The patch that this 64-residue minibinder covers on its target, a DUF924 domain-containing protein, is built from several helices, the loops beside them and the tail of the chain. It offers aromatic side chains to pack against, along with many acidic and basic ones.

The target sequence: MDTIALPTSWKTDVLHFWFDELTPEDWFNGSDTLDGTITRRFREIHDQVAHQPPDDVWHEADSALAAIIVLDQFPRNMFRRQARAFATDTLAAQITHNAVDKGLDRSLDDDRKQFLYMPLMHSERLDDQERCVSLFEALGREKNLEFAREHRDVIARFGRFPHRNEALGRSSSEDELAYLEEARRYGQ

The starting binder: MRLSPAMEAFVRRIRERNPERFGNRPRRVYPVRNARDAREYLNGAAFLFEYDGRRYALVPDFFR

All structures and binding outcomes here are computed predictions, and none has been measured in the lab. Each round edits the best design so far and is judged against it.

We begin with F62Q. The binder's F62 sits in a loop and rests against the target's F28 and F147. What does the edit do to binding?

Prediction: Binding is about the same. Q62 keeps the contact with target F147, loses F28 and makes a backbone hydrogen bond to H151. The gains and losses may roughly cancel, and the starting design stays.

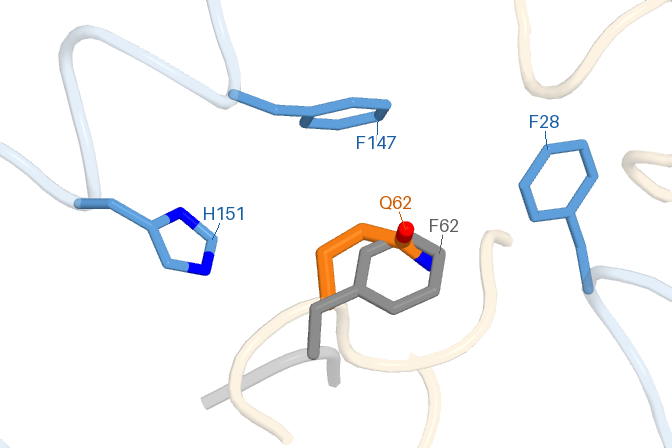
F62Q beside target F28, F147 and H151, with the old side chain gray, the new one orange and target residues blue. The close-ups each come from a single predicted structure, whose polar contacts are dashed; the text follows the consensus of the predictions, so the two can differ.

A45G removes the methyl group from a loop residue that leans on target P24 and E25. Should that raise or lower affinity?

Prediction: It should lower it sharply. The binder can no longer be placed reliably on the target. Glycine frees the backbone, but the contacts do not show why that would hurt in this design.

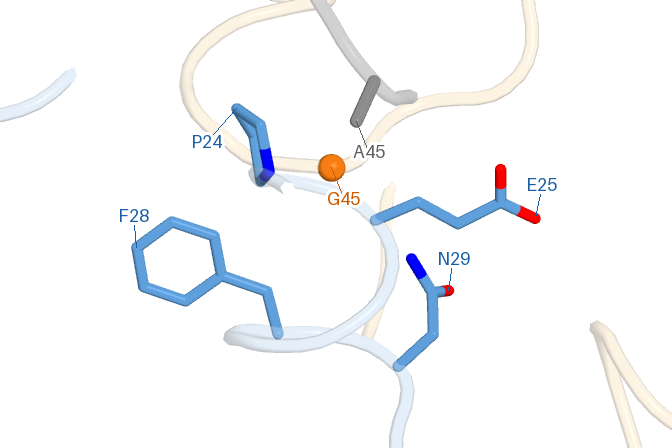
A45G with target P24, E25, F28 and N29.

Next come R2K and R36H. Loop residue R2 forms a salt bridge with target E182 and lies against R185 and Y186, while the binder's R36, in helix 2, grazes target G140 and E142. Is this variant a worse binder?

Prediction: Yes, far worse, with no convincing bound structure. Lysine has less reach than arginine and histidine is mostly uncharged, so either edit could be responsible.

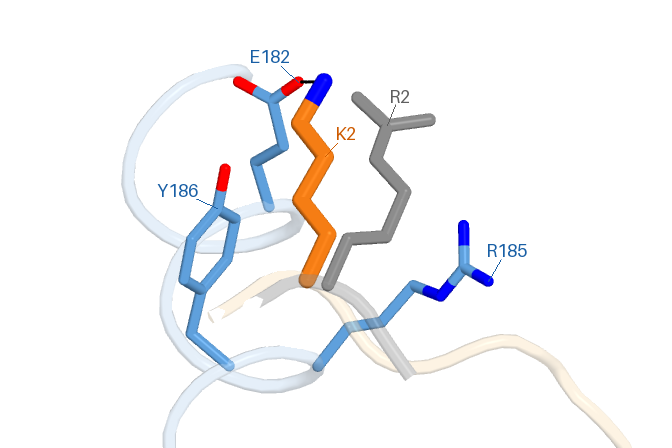
R2K with target E182, R185 and Y186.

M1F changes the binder's first residue, which brushes target R185 and Y186. R15S shortens a helix 1 side chain that touches target Q188 and hydrogen bonds to its backbone. How does binding respond to the pair?

Prediction: It hardly changes, and neither edit is kept. F1 settles against target G187 and Q188, while S15 has no lasting partner. A new salt bridge from binder E8 to target R185 may help offset the loss.

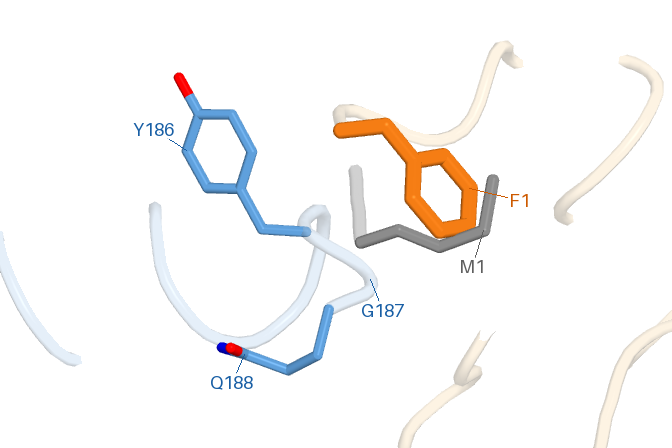
M1F with target Y186, G187 and Q188.

P26L and F62W alter two loops. P26 only skims target Q188, whereas F62 meets the rings of target F28 and F147. Is affinity expected to rise or fall?

Prediction: It falls steeply, and no trustworthy complex emerges. Losing proline's rigidity or crowding the site with tryptophan could each explain it.

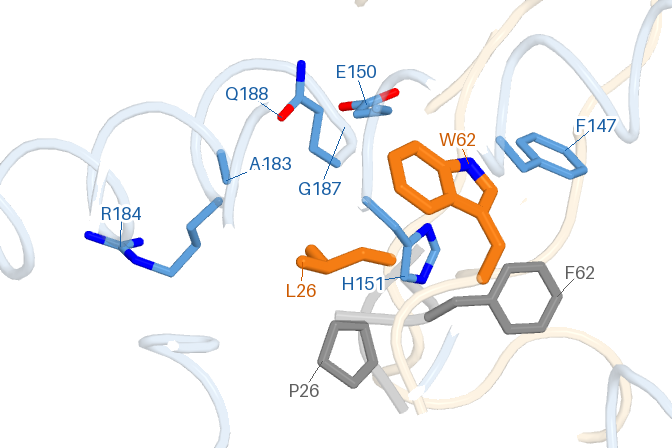
F62W and P26L with target residues including F147, H151 and Q188.

E8M and E40M swap two helical glutamates for methionine. E8 scarcely reaches target R185 and Q188, but E40 hydrogen bonds to the backbone of target E142 and K143. Does binding suffer?

Prediction: Yes, badly, and the binder's position becomes uncertain. Methionine cannot reproduce a carboxylate's hydrogen bonds, which makes E40M a plausible cause, though E8M may contribute.

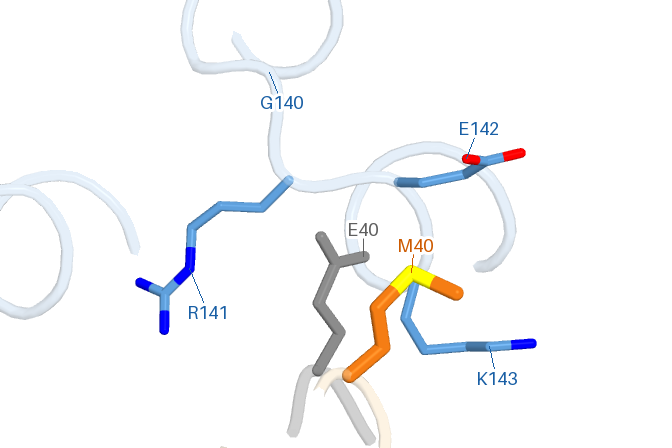
E40M with target G140, R141, E142 and K143.

Now N43G is paired with F62Q. N43, in helix 2, touches target P24 and F28 and hydrogen bonds to D111, while the binder's F62 lies on target F28 and F147. What happens to binding?

Prediction: It is greatly enhanced, and both edits are carried forward. G43 just grazes target P24, and Q62 again meets target F147 and H151. Binder Y30 and Y41 both pick up contacts with target E146. Since F62Q alone changed little, the gain appears to need N43G, by itself or in combination. Removing that side chain may let helix 2 seat better.

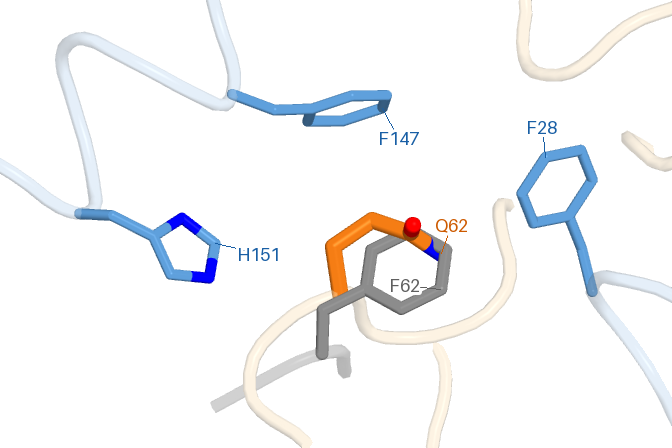
F62Q with target F28, F147 and H151.

R25L and R27H replace two arginines. Loop residue R25 forms a salt bridge with target D32 and a hydrogen bond to the N29 backbone. The binder's R27, in strand 1, hydrogen bonds to target N29 and pairs backbones with Q188. Should these edits strengthen or weaken binding?

Prediction: They weaken it greatly, leaving no dependable docking. Leucine cannot replace the polar links of R25, a possible reason, although the pair does not separate the two edits.

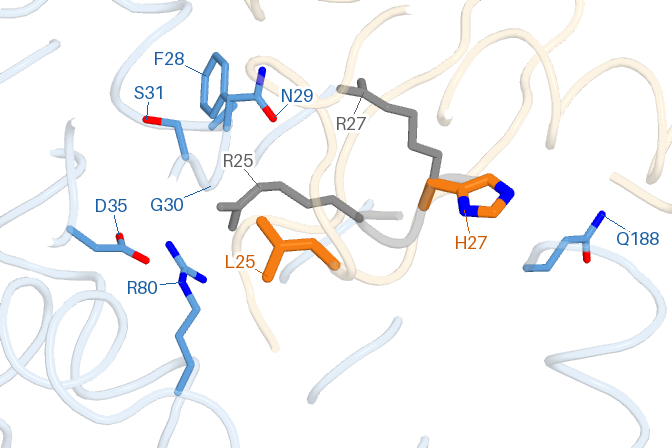
R25L and R27H with target residues including N29, S31, R80 and Q188.

E8D shortens a helix 1 residue that brushes target R185. A45D adds a charge where the binder lightly meets target P24, E25, F28 and N29. Is the combination worse than the best design so far?

Prediction: Yes, much worse, and no clear binding mode is found. Aspartate at position 45 could be cramped or repelled by target E25, but E8D cannot be ruled out.

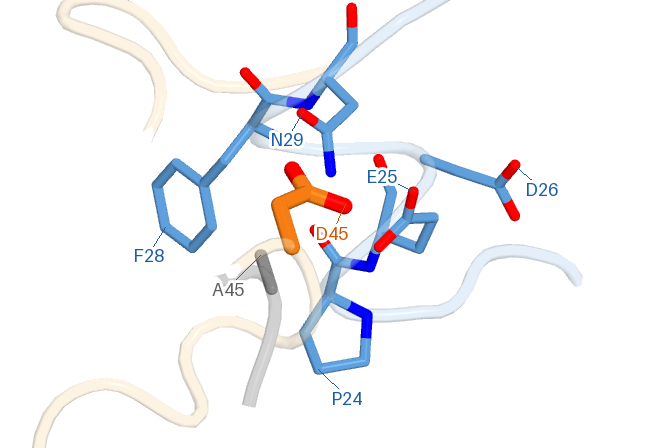
A45D laid onto the earlier design's pose, with target P24, E25, D26, F28 and N29.

R27H returns, this time with G44L. R27 bonds to target N29 and Q188, and the binder's G44, in helix 2, has no regular contact. What is the effect on binding?

Prediction: Binding improves, and both edits are kept. H27 retains the hydrogen bond to target N29 but loses the backbone link to Q188. L44 reaches target F28 and F147. Burying leucine against two aromatic rings is an appealing explanation, though neither edit is tested alone.

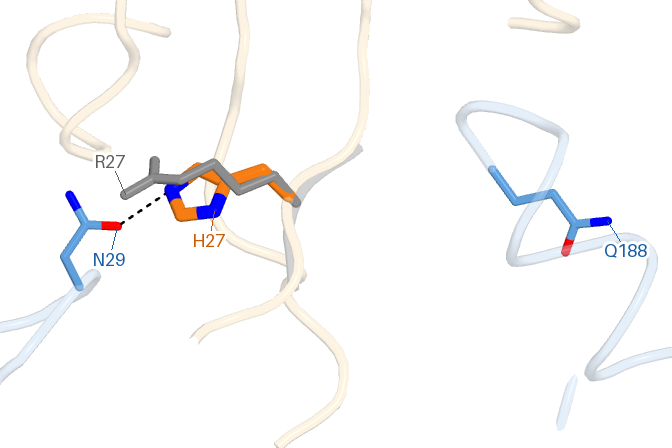
R27H with target N29 and Q188.

Next are R2V and R28T. The binder's R2 now rests on target Y186, and its R28, in strand 1, skims target A183, Y186 and G187. Would affinity go up or down?

Prediction: Down, by a wide margin. Neither new residue holds a contact with the target. The arginines may have supplied longer-range attraction to nearby acids, since the modest contacts lost hardly explain such a drop.

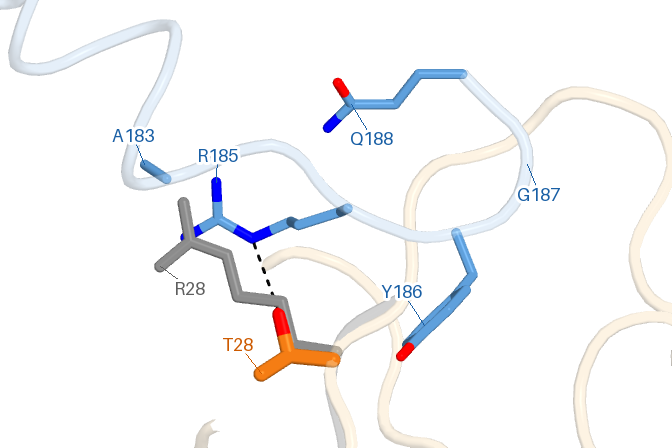
R28T with target A183, R185, Y186, G187 and Q188.

R25N comes with R28W. At this stage R25 hydrogen bonds to the backbone of target F28 and lies against N29, while the binder's R28 has only glancing contact with the target's tail. Does this variant bind less well?

Prediction: Yes, far less well. N25 nevertheless bonds to target R80 and the F28 and N29 backbones, and W28 packs against target R184. Those contacts do not explain the result. The lost positive charge may matter, as may the lost bond between binder R64 and target R164.

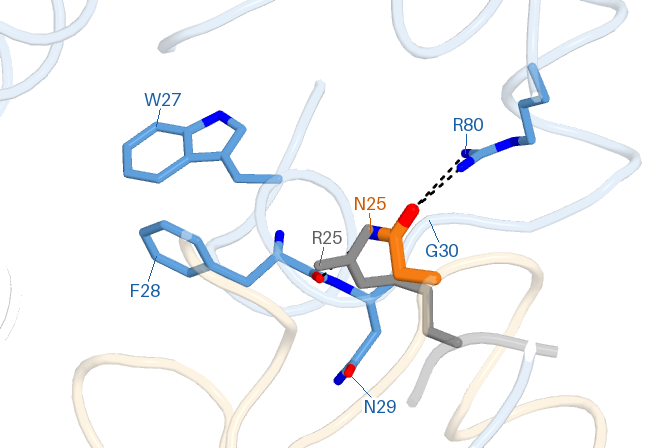
R25N with target W27, F28, N29, G30 and R80.

M1V and Q62N edit opposite ends of the binder. M1 grazes target R185 and Y186, and Q62 touches target F147 with a backbone hydrogen bond to H151. Where does that leave binding?

Prediction: Greatly reduced, with no reliable placement. Asparagine is one carbon shorter than glutamine and may fit poorly against target F147, although M1V could share the blame.

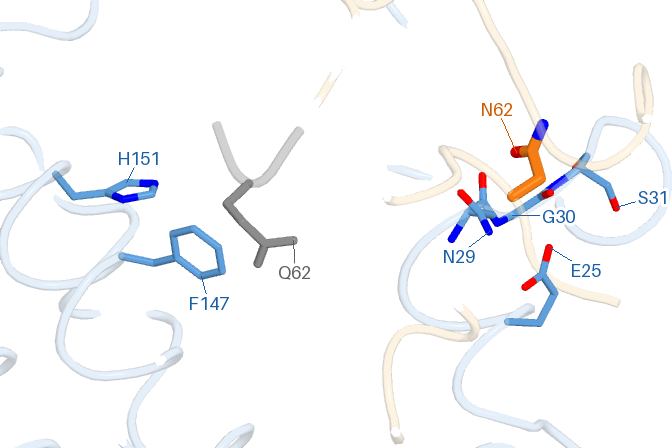
Q62N laid onto the earlier design's pose, with target residues including N29, F147 and H151.

A45G is tried again, now following G43 and L44 in the binder. Here A45 only brushes target P24, E25, F28 and N29. Is the edit expected to help or hurt affinity?

Prediction: It helps greatly and is carried forward. G45 itself makes little contact, but binder R2, L3 and R25 gain packing against target R185, Q188 and S31, respectively. With its neighbors changed, glycine may allow the whole binder to settle differently. The very edit that harmed the starting design is favored in this one.

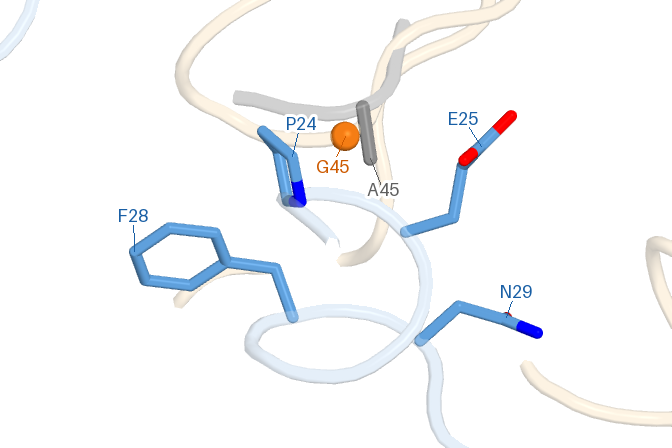
A45G beside target P24, E25, F28 and N29.

L44W enlarges the helix 2 residue lying on target F28 and F147. R64S trims the binder's last residue, which hydrogen bonds to target Q73 and, through its backbone, to R76 and R164. Is binding worse with both?

Prediction: Yes, far worse, and the bound arrangement is unresolved. Tryptophan may be too bulky, serine too short to reach target Q73, or both.

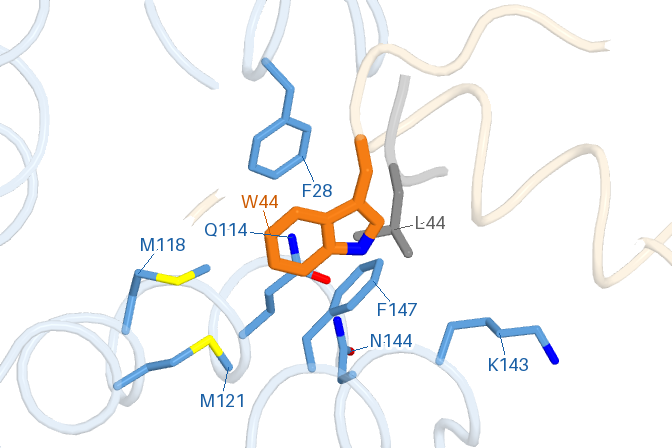
L44W with target residues including F28, M118, N144 and F147.

L44M and R64I change the same two residues, the leucine on the target's aromatic rings and the arginine bonded to target Q73. What follows for binding?

Prediction: It is greatly reduced. M44 touches target K143, N144 and F147 but leaves F28. I64 keeps a backbone bond to target R76 and meets F86, but loses Q73 and R164. Either set of losses could outweigh the new packing.

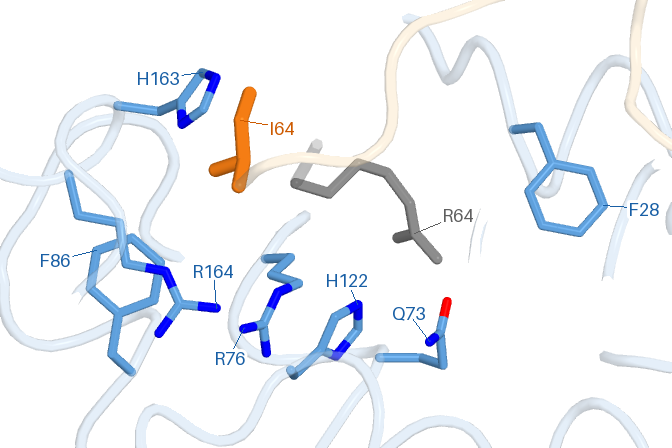
R64I with target residues including Q73, R76, F86 and R164.

The best design overall carries R27H, N43G, G44L, A45G and F62Q. Its interface is modelled with confidence, and it is predicted to bind far better than the start.

Its sequence: MRLSPAMEAFVRRIRERNPERFGNRPHRVYPVRNARDAREYLGLGAFLFEYDGRRYALVPDQFR

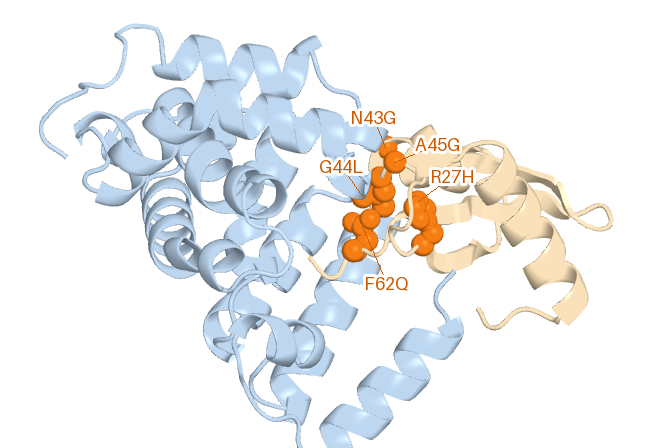
The final complex, with the target pale blue, the binder pale orange and side chains that differ from the start as orange spheres.

So what does this target want? The predictions favor a leucine at binder position 44 that spans target F28 and F147, flanked by glycines at 43 and 45. Glycine at 45 is favored only in the later design, so it should not be copied by itself. Glutamine suits position 62, next to the binder's untested F63, which packs among target H151, V154, F161 and H163.

Around that core, the predictions favor keeping the binder's polar contacts: R2 with target E182, R25 with target D32 and D35, H27 with target N29, R28 with target E150, E40 with the target backbone at E142 and K143, and R64 with target Q73.

They argue against replacing those arginines or E40, and against tryptophan at 44 or 62, methionine at 44, asparagine at 62 and aspartate at 45. Each of these warnings comes from paired edits, so the blame on any single one remains an inference.